# Refining a nanobody against Cgi121

The starting design is a 116-residue nanobody that rests all three CDR loops and part of its framework on Cgi121, a KEOPS complex subunit from unclassified Euryarchaeota.

Target sequence: MEDQAAVKSHHIKAWRISIRKGEARRVMSEVVAKAAEDGAQVLVLRSDMVFGLDHLRAAYCHARDAIEGGRGASNSISMETLLYASGERQLGAAIKKMTVDDSTQEMVVAWLGESGLEPALGWTALSDSDPGPDVESLKKFGISEQELRTVAPGREAELILEKVAAVDVLKK

Starting nanobody: EVQLVESGGGQVETGGSLRLSCQASGSVSEIYEMAWFRQRPGKEREFVATIALEFGIATYGSSVKGRFTISRDNAKSTVYLQMNSLKPEDTAVYYCYAKTDDSESWGQGTQVTVSS

Predicted complex (target, then binder):
Amino acid sequence: MEDQAAVKSHHIKAWRISIRKGEARRVMSEVVAKAAEDGAQVLVLRSDMVFGLDHLRAAYCHARDAIEGGRGASNSISMETLLYASGERQLGAAIKKMTVDDSTQEMVVAWLGESGLEPALGWTALSDSDPGPDVESLKKFGISEQELRTVAPGREAELILEKVAAVDVLKK
Amino acid sequence: EVQLVESGGGQVETGGSLRLSCQASGSVSEIYEMAWFRQRPGKEREFVATIALEFGIATYGSSVKGRFTISRDNAKSTVYLQMNSLKPEDTAVYYCYAKTDDSESWGQGTQVTVSS
């Protein structure tokens, strides 16, 4: 129990970041450049497509296992994590679903290593105590009304973890 | 369809540098990842470096990390491999690779020869 939580927490640090319209790609480029300087891997996502640390941890664990097992769709741990986080079958679709664009005003930066990245003032760390996912965001992610009815109130986040796990079945 | 054309290969002395280029054409907007692989004499093709085109995130094989740098110019649909501190064991045919959801494409390869 402690070992699993400690390993998952050790591998993922993530922050929500407020972004002015038109600035998201520039900020993403700055974060990626910093990660490259540190030899670290990073993932930059739309905030409304990230449903907590457990979402990111599950995606990372599946991605790591896929790459270590020679089954990865990508040679990049960051891109493989993005694939699982998206719940999509193919990486191109995953990128379109999860990446920032000019209209993005809030994004998530997930740091996949022991980097010296120092969050700027105003960055808000994701926490295990964060509230559960918003239903409208779940629908944008691709959770149907019918699927929502299959879980008890307050357990909607389990549907995201099921979508993450299902990528293994859907991948070519 | 995606077509890939490599250039920049050649012969260089140990410790030297080369820069490979790979230009993509065709359905380039569908490409999400481009990479370099190499085949050393008598060996299987091996991963060298990859770059996610949308994000610019690069990943390297352990034997080249710190010496090789992959980069992209999305406006020209081109990726580059800057190879520094070359060693004789880097002698290989270097292949460009591009991936879309529906296909994988390979270039014809460019020879790199590193002499003692």
């Amino acid at each position: 129990m402690e070992d699993q939580a400690a390993v998952k927490s050790h591998h993922i640090k993530a922050w929500r970041i407020s972004i002015r319209k038109g600035e998201a790609r520039r900020v993403m480029s700055e974060v990626v450049a910093k990660a490259a300087e540190d030899g670290a891997q990073v993932l930059v996502l739309r905030s409304d497509m990230v449903f907590g640390l457990d979402h990111l941890r599950a995606a990372y664990c599946h991605a790591r296992d896929a790459i270590e097992g020679g089954r990865g769709a990508s040679n990049s741990i960051s891109m493989e994590t993005l694939l699982y986080a998206s719940g999509e079958r193919q990486l191109g679709a995953a990128i379109k679903k999860m990446t920032v664009d000019d209209s993005t005003q809030e994004m998530v930066v997930a740091w996949l290593g022991e980097s010296g990245l120092e969050p700027a003032l105003g960055w808000t760390a994701l926490s295990d105590s964060d509230p559960g996912p918003d239903v409208e965001s779940l629908k944008k992610f691709g959770i149907s009304e019918q699927e929502l009815r299959t879980v008890a109130p307050g357990r909607e986040a389990e549907l995201i973890l099921e979508k993450v796990a299902a990528v293994d079945v859907l991948k070519k | 369809e995606v077509q890939l054309v490599e250039s920049g290969g050649g012969q260089v002395e140990t410790g030297g540098s080369l820069r490979l280029s790979c230009q993509a054409s065709g359905s380039v907007s569908e490409i999400y990842e481009m990479a370099w692989f190499r085949q050393r004499p008598g060996k299987e093709r091996e991963f060298v470096a990859t770059i996610a085109l949308e994000f610019g995130i690069a990943t390297y094989g352990s034997s080249v990390k710190g010496r090789f740098t992959i980069s992209r110019d999305n406006a020209k649909s081109t990726v580059y491999l800057q190879m520094n501190s070359l060693k004789p064991e880097d002698t290989a045919v270097y292949y460009c690779y591009a991936k879309t959801d529906d296909s994988e494409s390979w270039g014809q390869g460019t020879q790199v020869t590193v002499s003692s």

CDR2 covers hydrophobic helix residues around target M79, while CDR1 and CDR3 meet target A73–S74 and Q90–I95. Numbering is sequential along each chain, not an antibody scheme. All structures and effects on binding come from computational prediction, not measurement.

## 1. Y32->R

Problem: Binder Y32, in CDR1, lies against target L91, G92 and I95. Would arginine bind more weakly or more strongly?

Solution: Far more weakly, the prediction says, with no reliable pose. A charge probably suits this hydrophobic patch poorly. The start remains the parent, the design that each mutation builds on.

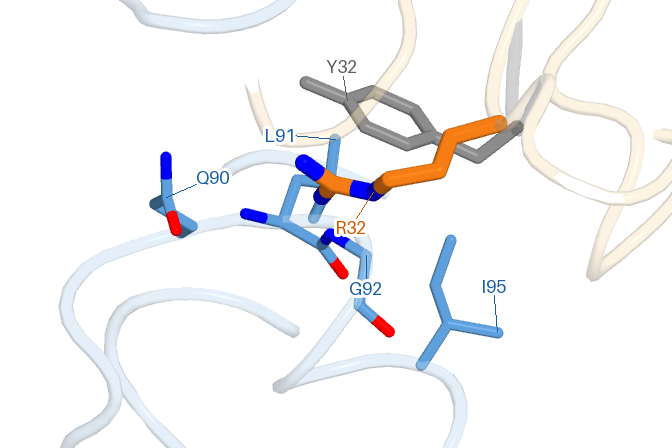
Y32->R overlaid on the parent's pose, with the old side chain gray, the new one orange, and target Q90, L91, G92 and I95 blue. In every panel, a dashed line is a polar contact in that particular model; some don't hold up in repeat predictions, and the text doesn't count them.

## 2. T50->H

Problem: Binder T50, in CDR2, touches target loop residue N75. Is binding preserved, improved or reduced with histidine?

Solution: Predicted binding is greatly reduced, and no dependable placement emerges. The ring may be too bulky here.

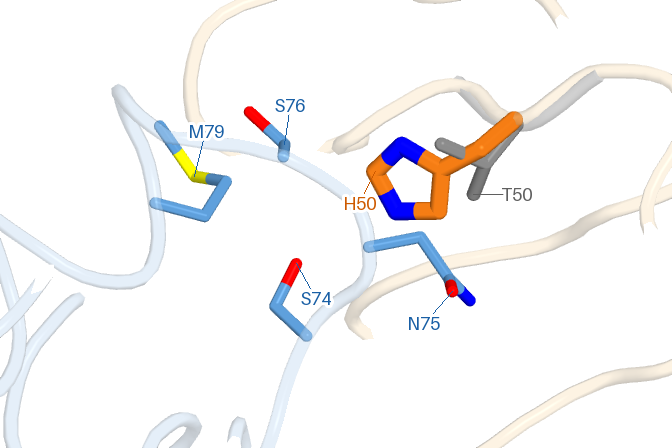
T50->H overlaid on the parent's pose, near target S74, N75, S76 and M79.

## 3. E33->G

Problem: Binder E33, in CDR1, hydrogen-bonds to target S74. Is the glycine version a better binder?

Solution: No, it is predicted to be far poorer, and its pose is uncertain. Glycine removes the bonding side chain and may also loosen CDR1.

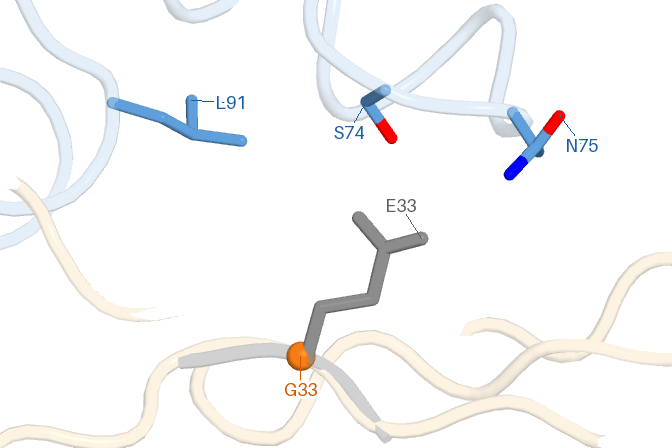
E33->G overlaid on the parent's pose, near target S74, N75 and L91.

## 4. D101->N

Problem: Binder D101, in CDR3, touches target Q90 and G92, hydrogen-bonding to the L91–A93 backbone and, through its own backbone, to Q90. Should we expect asparagine to improve binding?

Solution: No, expect a decline. N101 retains only the Q90 packing and G92 bond, although binder E33 gains a bond to target N75's backbone. Aspartate's charge probably suits the backbone NH groups at this helix's start better.

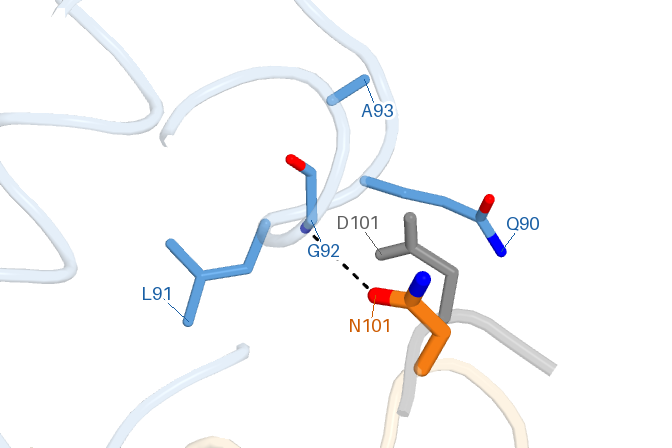
D101->N beside target Q90, L91, G92 and A93.

## 5. T59->N

Problem: Binder T59, in CDR2, only grazes target Q41, N75 and S76. Would asparagine weaken or strengthen binding?

Solution: Probably neither; the predictions are roughly equal. N59 hydrogen-bonds to Q41 and S76 and rests against S76, perhaps only repaying the cost of displacing water. The parent keeps threonine.

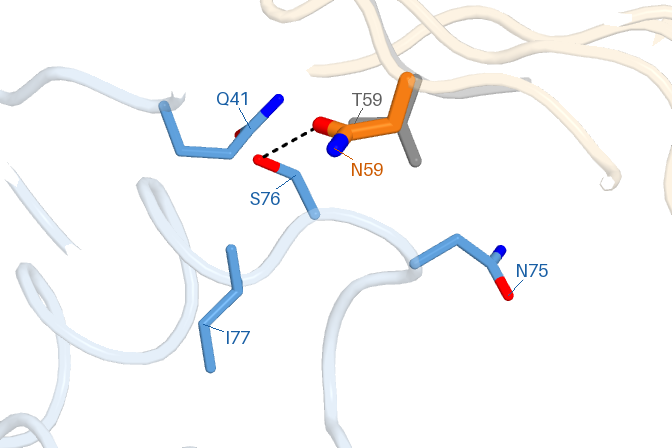
T59->N beside target Q41, N75, S76 and I77.

## 6. D101->T

Problem: Binder D101 engages target Q90 and the L91–A93 backbone. Does threonine preserve, improve or reduce binding?

Solution: It sharply reduces modelled binding, leaving no trustworthy pose. Neutral like asparagine, but shorter in reach and branched, threonine probably caps the helix even less well.

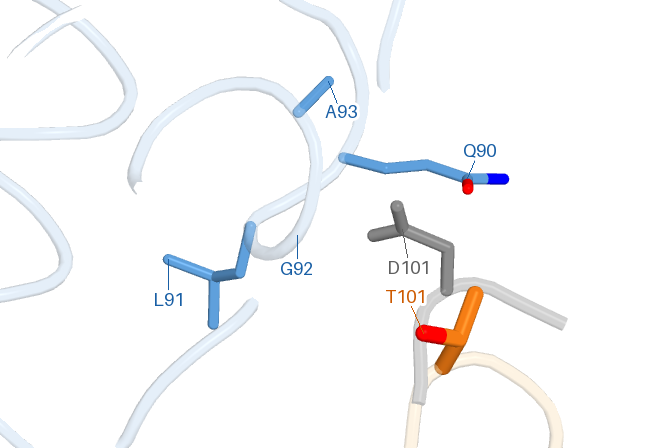
D101->T beside target Q90, L91, G92 and A93.

## 7. T59->M

Problem: Binder T59 sits lightly against target Q41, N75 and S76. Does methionine make a better binder?

Solution: No, a much poorer one is predicted, without a settled pose. This polar site accepts asparagine, so methionine may be too long or too greasy.

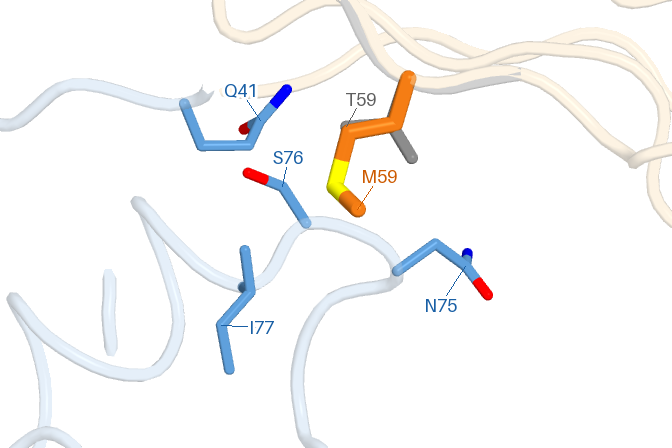
T59->M overlaid on the parent's pose, near target Q41, N75, S76 and I77.

## 8. F55->L

Problem: Binder F55, in CDR2, nestles among target M28, M79, L82, I95 and T99. If we introduce leucine, should binding improve?

Solution: Yes, improvement is expected, and this design becomes the parent. L55's only clear contact is M79, so contacts alone do not explain the gain. A smaller hydrophobic side chain may fit with less strain.

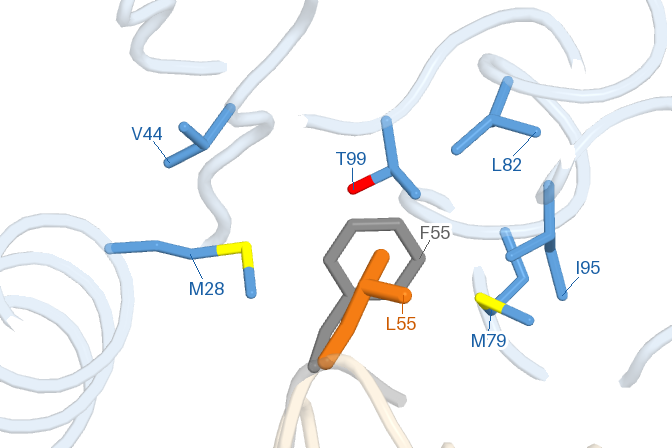
F55->L among target M28, V44, M79, L82, I95 and T99.

## 9. T50->N

Problem: Binder T50 rests on target N75. Would the asparagine design bind more weakly or more strongly than the new parent?

Solution: Probably neither; computed binding is similar, and threonine stays. N50 just brushes target S74, N75 and S76. Given histidine's result, compactness may matter more here than any particular contact.

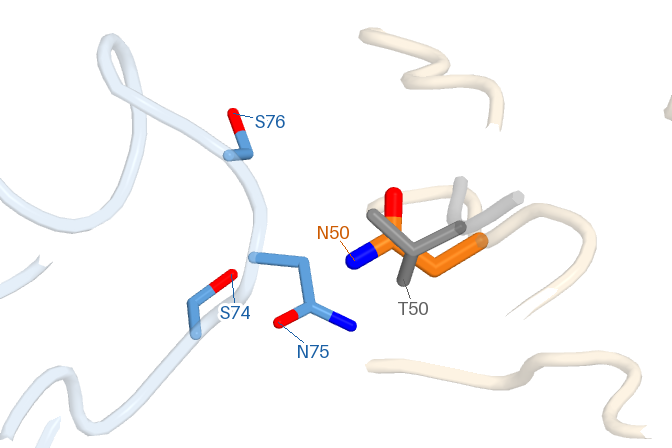
T50->N beside target S74, N75 and S76.

## 10. Y32->T

Problem: Binder Y32 covers target L91, G92 and I95. Is binding preserved, improved or reduced with threonine?

Solution: Reduced, in the prediction. T32 reaches L91 and I95 but not G92, and binder K99 loses its bond to target A73's backbone. Binder E33 gains packing against target S74, and binder T59 a bond to target Q41, apparently too little to offset thinner coverage of the patch.

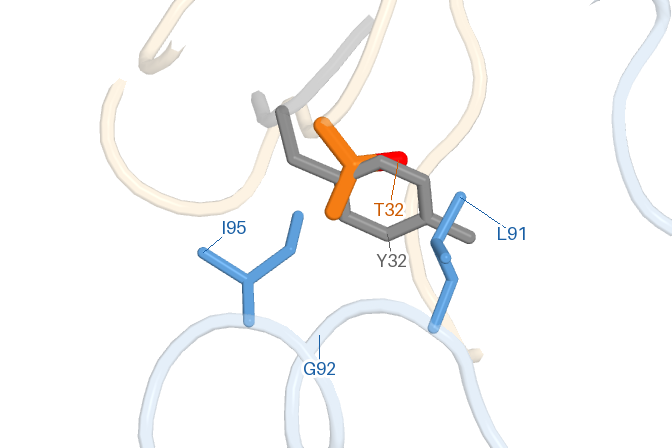
Y32->T beside target L91, G92 and I95.

## 11. Y32->L

Problem: The parent still has Y32 against target L91, G92 and I95. Is the leucine version a better binder?

Solution: Yes, it is predicted to be better, making F55->L + Y32->L the parent. L32 contacts L91 and G92, while binder E33 gains packing against target S74 and hydrogen bonds to N75's side chain and backbone. Leucine plausibly offers a better nonpolar surface than arginine or threonine while letting its neighbour settle closer.

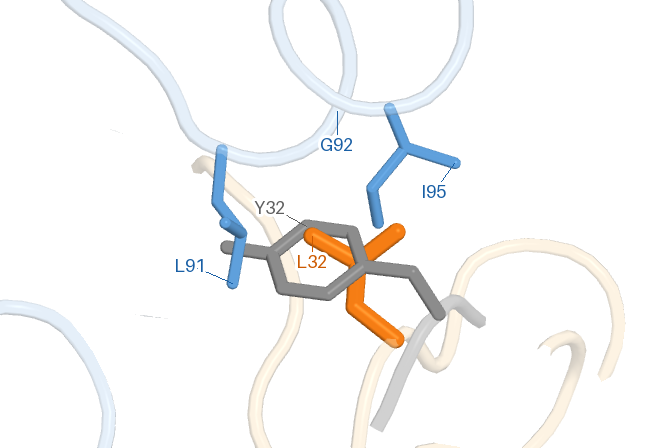
Y32->L beside target L91, G92 and I95.

## 12. E33->S

Problem: Binder E33 now hydrogen-bonds to both target S74 and N75. Should we expect serine to improve on it?

Solution: No, expect a steep decline, with no convincing pose. Serine can form hydrogen bonds but, like glycine, probably lacks the reach.

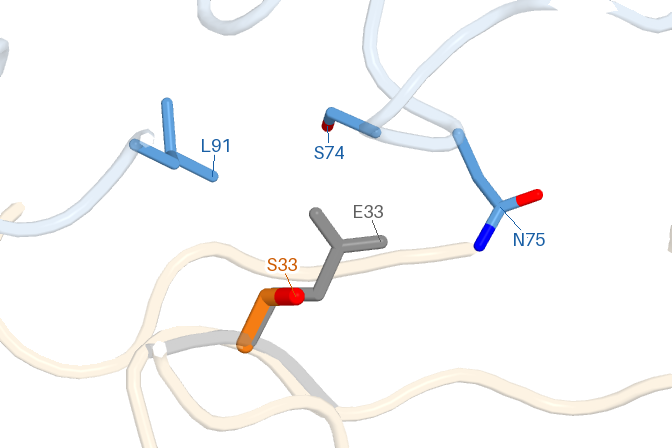
E33->S overlaid on the parent's pose, near target S74, N75 and L91.

## 13. E30->D

Problem: Binder E30, in CDR1, makes no consistent target contact. Would aspartate weaken or strengthen binding?

Solution: Probably neither; the predictions are about level, so E30 stays. D30 also makes no lasting contact and carries the same charge, which likely explains the tie.

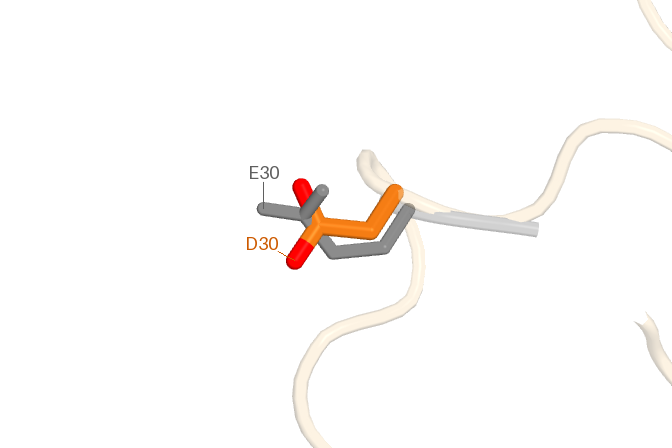
E30->D, with no target residue close enough to draw.

## 14. E54->L

Problem: Binder E54, in CDR2, forms a salt bridge with target R25 in the starting design but now only skims R25 and I95. Does leucine preserve, improve or reduce binding?

Solution: It reduces predicted binding. L54 grazes only I95. Glutamate may supply a useful attraction to R25 even without close contact.

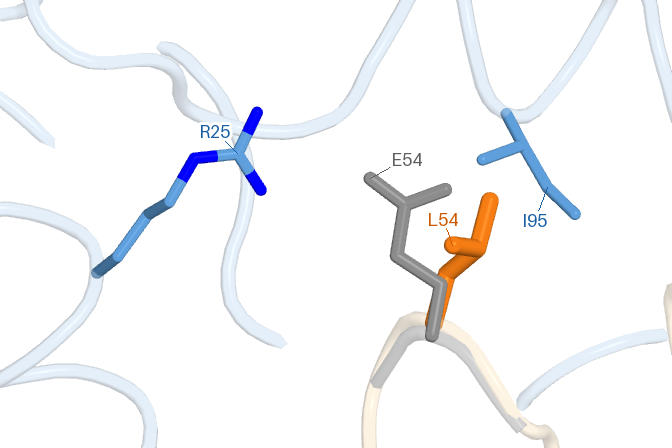
E54->L beside target R25 and I95.

## 15. I57->V

Problem: Binder I57, in CDR2, leans on target V32 and S78. Does valine make a better binder than the parent?

Solution: Yes, according to the prediction, and the mutation is carried forward. V57 keeps both contacts. Binder E54 now meets target I95, and binder L55 shifts away from target M28 onto S78 and L82. Trimming one carbon may let CDR2 seat more snugly.

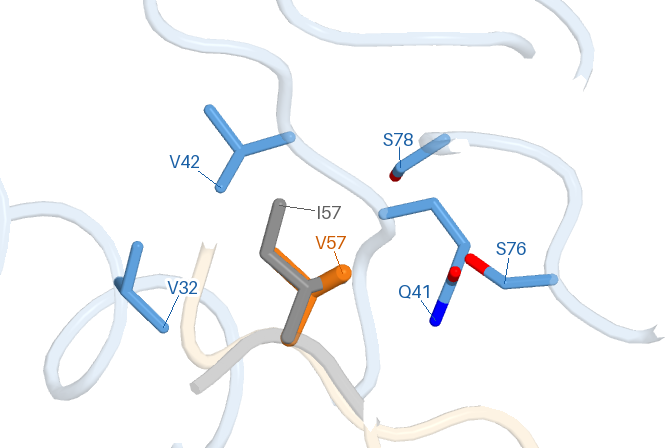
I57->V beside target V32, Q41, V42, S76 and S78.

## 16. T59->V

Problem: In this parent, binder T59 hydrogen-bonds to target Q41. If we introduce valine, should binding improve?

Solution: No, expect a large decline. V59 touches target S76 without bonding to Q41, and binder K99 loses contact with target L91. Valine nearly matches threonine's shape, so the missing hydroxyl is the likely cause, consistent with asparagine being tolerated and methionine not.

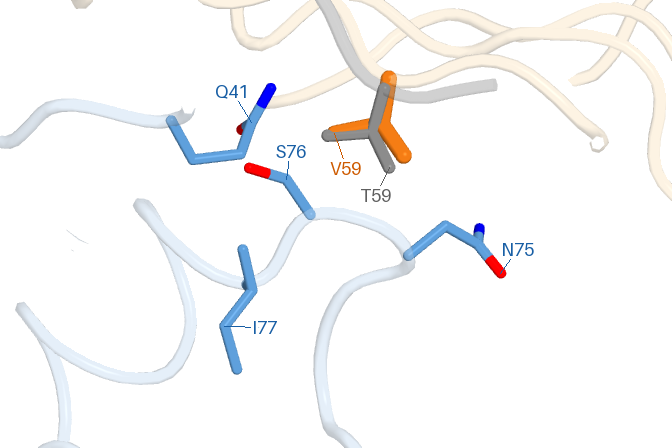
T59->V beside target Q41, N75, S76 and I77.

## The resulting design and its lessons

The best design is Y32->L + F55->L + I57->V, predicted to bind far better than the start, with a confidently modelled interface.

Final nanobody: EVQLVESGGGQVETGGSLRLSCQASGSVSEILEMAWFRQRPGKEREFVATIALELGVATYGSSVKGRFTISRDNAKSTVYLQMNSLKPEDTAVYYCYAKTDDSESWGQGTQVTVSS

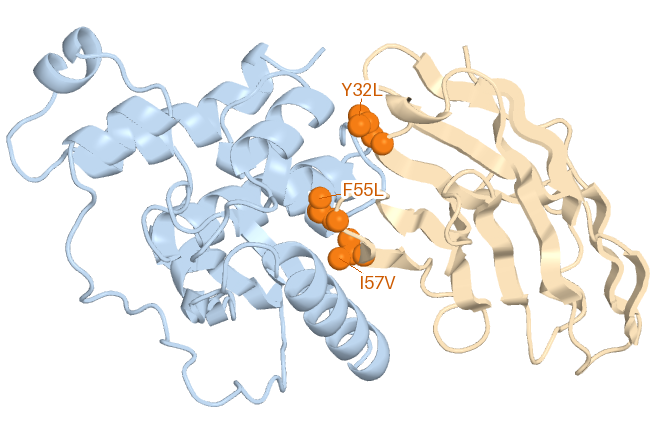
The final complex, with the target pale blue, the binder pale orange and the mutated side chains as orange spheres.

Against Cgi121's helices, the predictions favor moderately sized aliphatic side chains: binder L32 on target L91 and G92, binder L55 on target M79 and L82, and binder V57 on target V32 and S78. Larger residues fare less well, even when they touch more.

They also favor specific polar partners: binder E33 reaching target S74 and N75, binder D101 capping the helix at target L91 and G92, and a small hydrogen-bonding residue at binder position 59 facing target Q41. Binder position 50 appears to need a compact side chain, and 54 prefers glutamate to leucine.

On the binder, the predictions argue against arginine or threonine at 32, shortening 33, adding bulk at 50, making 59 nonpolar and removing the charge at 101.